Engineer: The target is CsgC, a curli assembly protein from Pollutimonas, or possibly one domain of it.

Target sequence: MVADSNIQVWLETFAKAQPAVVVPYVRSSADTTLRYKVRTVKKSDTGKTVIGQGGVVTVLANVPAALSHMSLSRTPNDECEIDLVLSEAGAADRNYHFKCPD

Starting nanobody: QVQLVESGGGLVQAGDSLRVSCAGSGFTFYYFSLGWFRQAPGKEREFVASILPAGYADYADSVRGRFTISRDNAESMMYLQMNSLKPEDTAVYYCAARRPGNGVVGDERYYDYWGQGTQVTVSS

Where is the site?

Analyst: It spans target strand residues including W10 through F14, V23, Y25 and R27, plus loop residues such as N62, V63 and P64. Numbering is sequential along each chain, with no antibody scheme. Every structure here, and every gain, loss or tie, is a computed estimate rather than a measurement. Each variant is compared with the reference, the best design so far.

Engineer: P100S changes a CDR3 proline that rests against target W10. This variant and the starting design bind about equally: true or false?

Analyst: False; it is predicted to bind worse, with no reliable pose. Serine probably gives up both ring packing and loop rigidity.

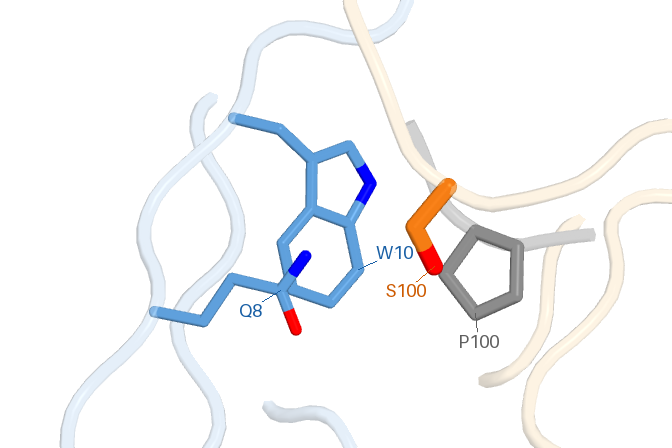
P100S near target Q8 and W10, with the old side chain gray, the new one orange and target residues blue. These views use one predicted model apiece and draw its polar contacts as dashes; the description keeps to bonds found in a majority of the models.

Engineer: CDR3's G103 forms backbone hydrogen bonds with target L11 and T13. Does G103A disrupt association?

Analyst: No, predicted association improves, and this becomes the reference. Alanine keeps the same bonds, so contacts don't explain the gain. It may steady a backbone that glycine leaves flexible.

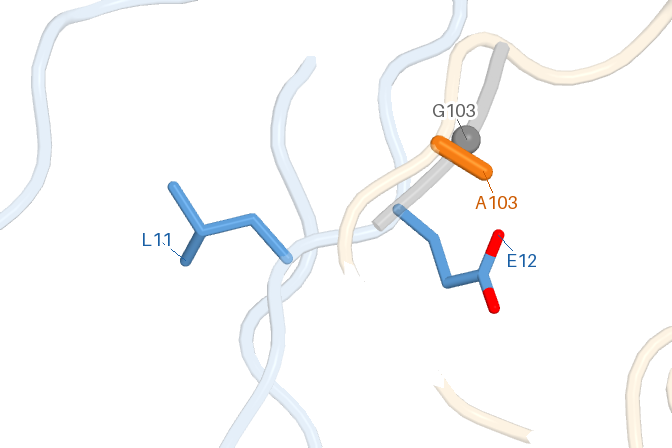
G103A beside target L11 and E12.

Engineer: L52 in CDR2 sits against target E12, F14 and Y25. Is L52Y predicted to be the better binder?

Analyst: No, far worse, and it can't be docked with confidence. Tyrosine is probably too bulky for the space among those side chains.

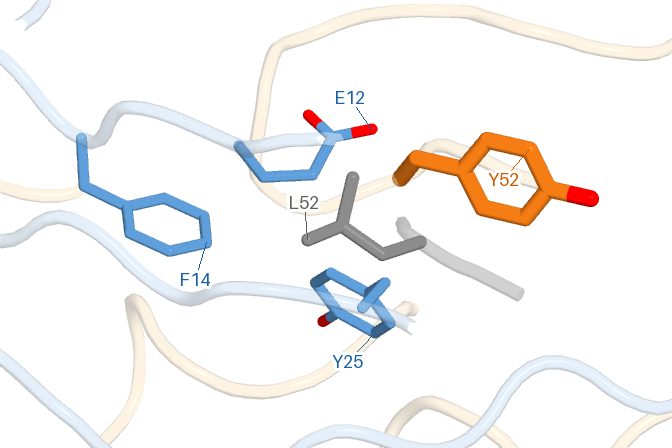
L52Y with target E12, F14 and Y25.

Engineer: P100F replaces the proline touching target W10. Is binding impaired?

Analyst: Yes, severely in the prediction, leaving no dependable pose. With both serine and phenylalanine faring worse, proline's particular shape seems to matter more than hydrophobicity alone.

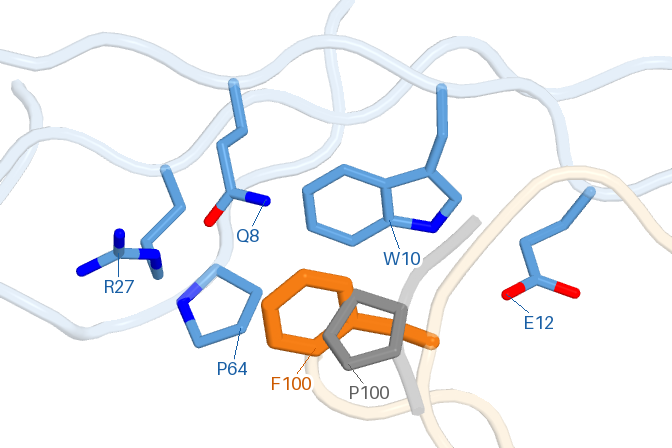
P100F with target Q8, W10, E12, R27 and P64.

Engineer: CDR3's V104 only grazes target T13 and A15. Should I prioritize V104S?

Analyst: No; predicted binding falls sharply and the pose becomes uncertain. Such light contacts don't explain that. Valine favors extended backbones, so it may help hold this stretch in shape.

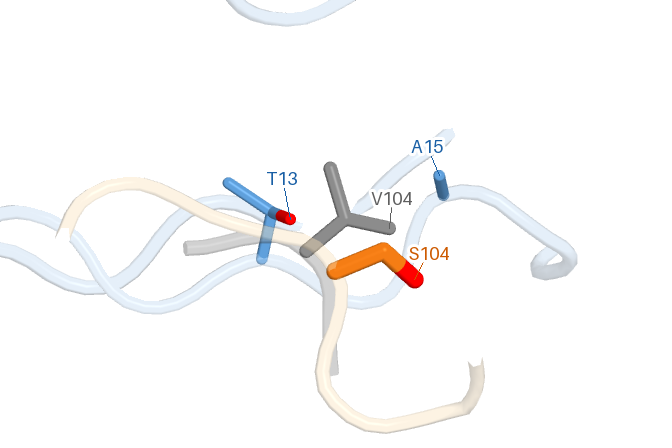
V104S near target T13 and A15.

Engineer: P53 in CDR2 leans on target P64. Is P53I positive, negative or null for affinity?

Analyst: Most likely strongly negative, as the model finds no convincing placement. Isoleucine is larger and lacks the ring that presumably sets this turn.

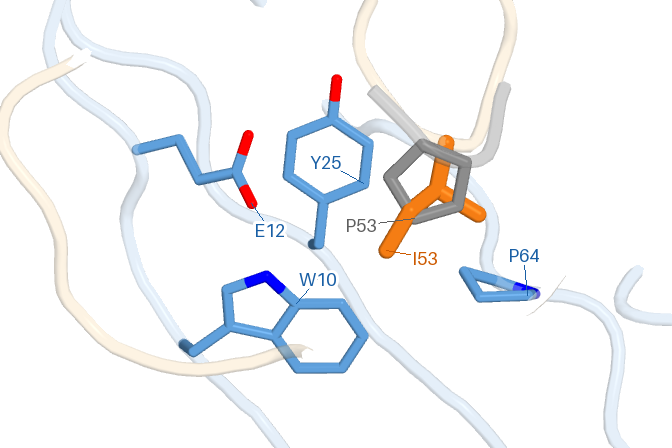
P53I with target W10, E12, Y25 and P64.

Engineer: CDR3's N102 hydrogen-bonds to the backbone of target L11 and touches target F98. N102S binds about as well as the reference: true or false?

Analyst: False; it is predicted to bind far worse, without a trustworthy pose. Serine can hydrogen-bond too, but may be too short to reach these partners.

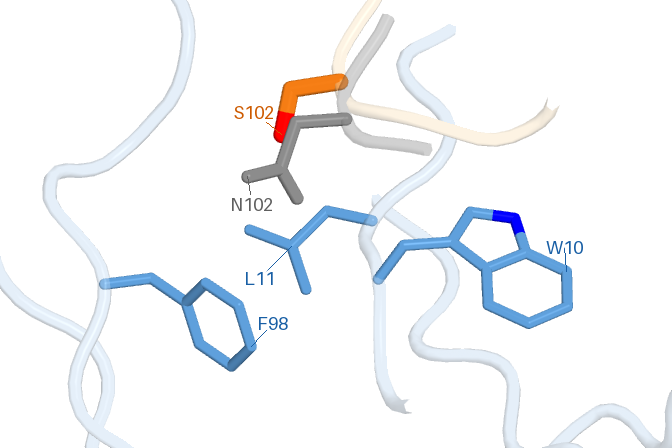
N102S with target W10, L11 and F98.

Engineer: V105 in CDR3 pairs its backbone with target T13 and nestles against T13 and F14. Does V105T disrupt association?

Analyst: Yes, heavily in the model, and no clear pose emerges. Threonine has nearly valine's shape, but swaps a methyl for a hydroxyl, which probably suits this nonpolar contact poorly.

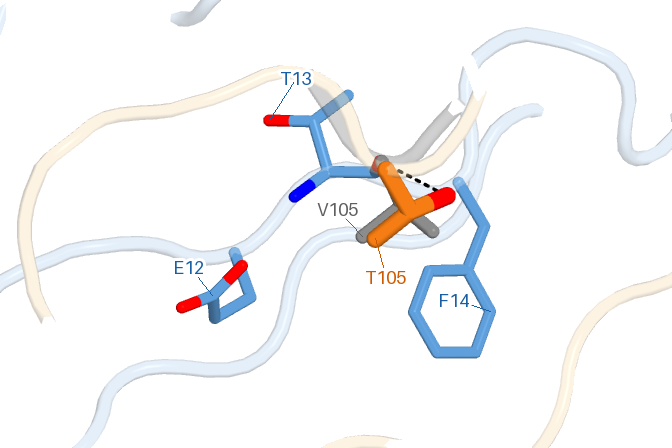
V105T against target E12, T13 and F14.

Engineer: CDR2's A57 has no lasting contact with the target. Is A57T the better binder?

Analyst: Yes, it is predicted better, so the reference now carries G103A/A57T. Threonine just brushes target F14, too little to explain the gain. It might support the strand holding binder Y56 and D58, which both touch the target.

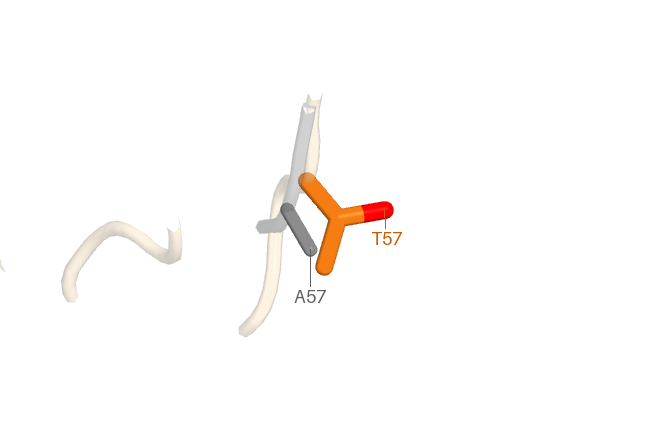
A57T, with no target residue close enough to be drawn.

Engineer: On this reference, binder V105 has the same contacts with target T13 and F14. Is binding impaired by V105T here?

Analyst: Yes, the prediction has it impaired, though less severely than before. Threonine keeps the backbone bond and the F14 contact but stops packing against T13, consistent with a preference for a nonpolar side chain.

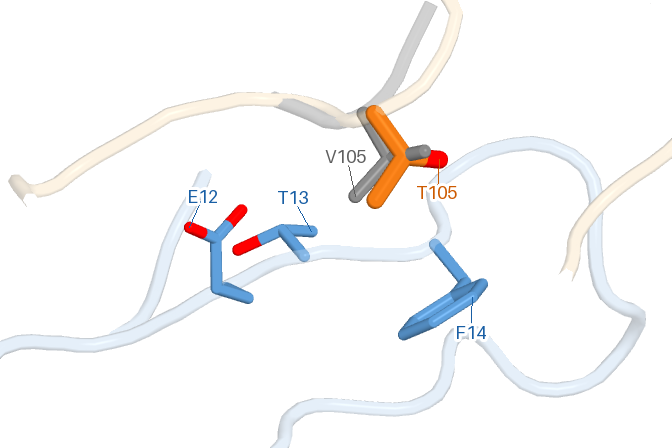
V105T in the A57T background, with target E12, T13 and F14.

Engineer: Binder P53 now has a backbone hydrogen bond to target Y25 as well as its contact with P64. Should I prioritize P53F?

Analyst: No, expected binding drops steeply. Phenylalanine touches target V63 and P64, but the Y25 bond disappears. Binder Y30 loses target P64, and binder Y56 trades target V23 for H69. As with isoleucine, a larger residue probably distorts a close fit.

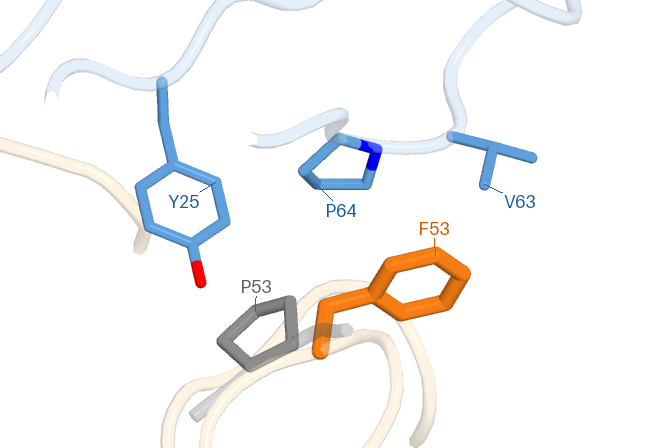
P53F with target Y25, V63 and P64.

Engineer: V105I alters the valine that lies on target T13 and F14 and bonds to T13's backbone. How do you rate it for affinity?

Analyst: Strongly negative, by prediction. Isoleucine retains those contacts and also reaches target E12, so no lost contact explains it. The extra carbon may crowd the paired backbones.

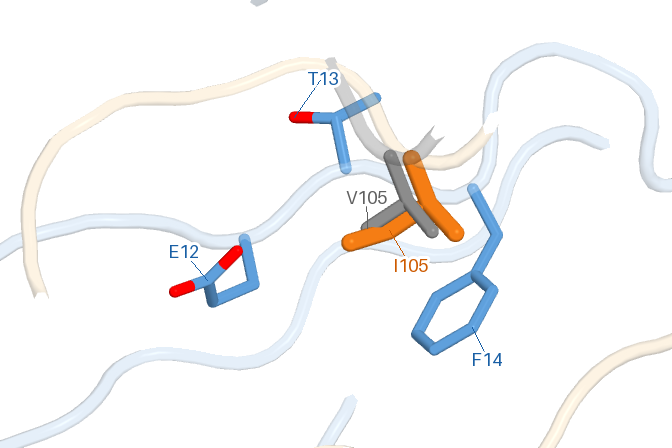
V105I with target E12, T13 and F14.

Engineer: Y31 in CDR1 lies against target R27, N62 and P64. Y31E and the reference bind about equally: true or false?

Analyst: False; the variant is predicted to bind better and joins G103A/A57T in the reference. Glutamate gives up that packing for a salt bridge with target R27. Complementing the arginine's positive charge appears to be worth more than covering it with a ring.

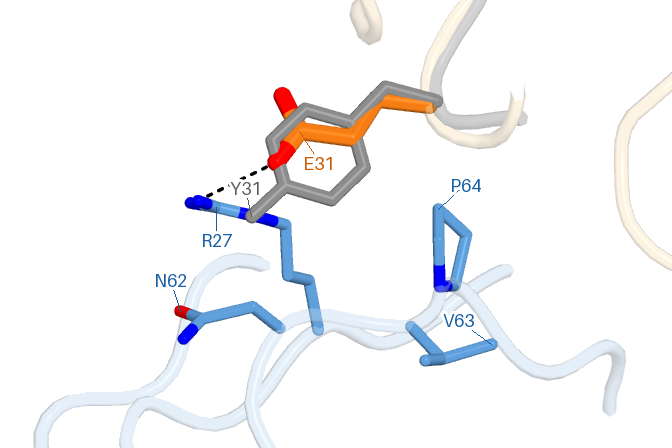
Y31E with target R27, N62, V63 and P64.

Engineer: CDR3's R98 forms a salt bridge with target E12. Does R98Y disrupt association?

Analyst: Yes, computed association weakens. Tyrosine hydrogen-bonds to E12 and rests against it, while binder N102 loses a contact with target W10. A neutral hydroxyl is probably an incomplete replacement for the charge pair.

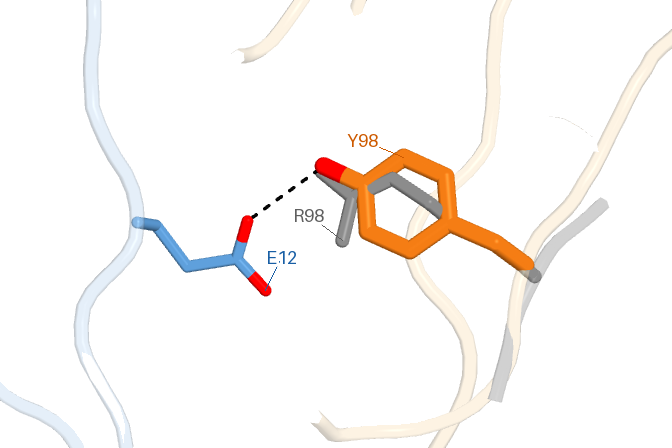
R98Y beside target E12.

Engineer: G101 in CDR3 skims target W10, L11 and E12. Is G101L the better binder?

Analyst: No, it is predicted far worse. Leucine makes the same faint contacts, while binder Y56 shifts from target A66 to H69. The cause is unclear, but the loop may need glycine's backbone freedom.

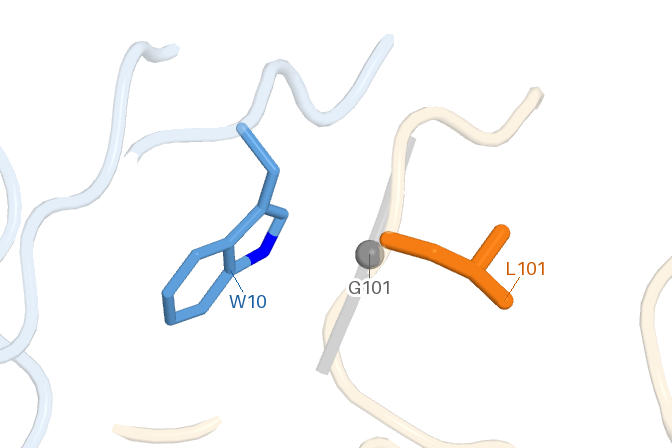
G101L near target W10.

Engineer: CDR1's Y30 covers target V63 and P64. Is binding impaired by Y30H?

Analyst: No, predicted binding is about the same, and the reference keeps tyrosine. Histidine holds on to V63 and hydrogen-bonds to the backbone of target N62, while binder E31 picks up the P64 contact. These exchanges plausibly balance.

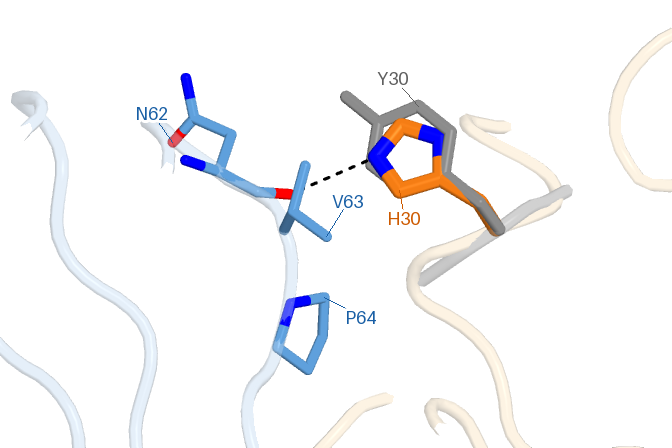
Y30H with target N62, V63 and P64.

Engineer: With Y31E in place, binder V105 touches target E12, T13 and F14 and keeps its backbone bond to T13. Should I prioritize V105I on this reference?

Analyst: No; predicted binding again falls a long way. Isoleucine has exactly the same partners, so the contacts give no explanation. Together with threonine, it suggests that both size and polarity are tightly constrained here.

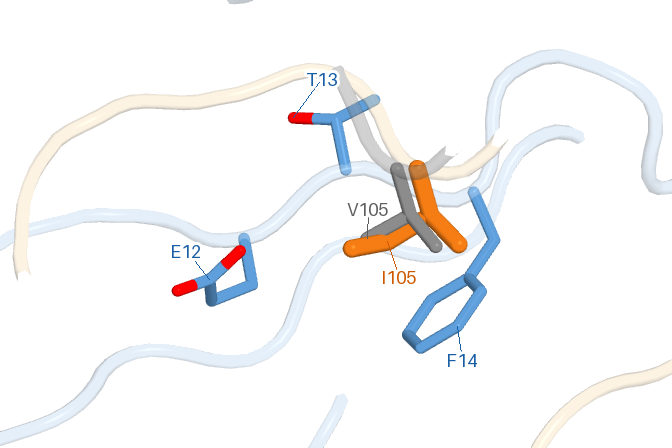
V105I in the Y31E background, with target E12, T13 and F14.

Engineer: Which design is best overall?

Analyst: Y31E/A57T/G103A. It has a confidently modelled interface and is predicted to bind far better than the start.

Final sequence: QVQLVESGGGLVQAGDSLRVSCAGSGFTFYEFSLGWFRQAPGKEREFVASILPAGYTDYADSVRGRFTISRDNAESMMYLQMNSLKPEDTAVYYCAARRPGNAVVGDERYYDYWGQGTQVTVSS

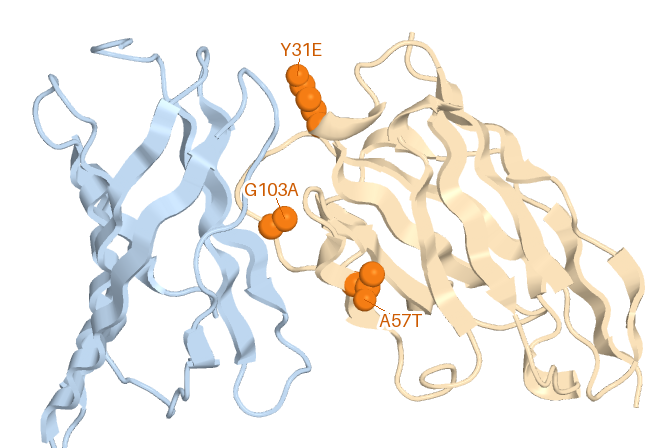
The final complex, with the target pale blue, the binder pale orange and side chains that differ from the start as orange spheres.

Engineer: What does this target want from a binder?

Analyst: The predictions favor a CDR3 that hydrogen-bonds along the backbone of target L11 and T13, using binder N102, A103 and V105. They prefer proline at 100 against target W10, glycine at 101, and valine at 104 and 105.

They also favor opposite charges: binder E31 facing target R27, and binder R98 facing target E12, which also hydrogen-bonds to binder S33. In CDR2, L52 and P53 supply compact nonpolar packing around target F14, Y25 and P64, with Y56 and D58 also touching F14. Threonine beats alanine at binder position 57, and position 30 accepts tyrosine or histidine.

The changes they disfavor are added bulk at binder positions 52, 53, 100, 101 and 105, small polar replacements at 100, 104 and 105, shortening N102, and losing R98's charge. Even lightly touching CDR3 residues deserve caution, since they may shape the loop that carries the backbone bonds.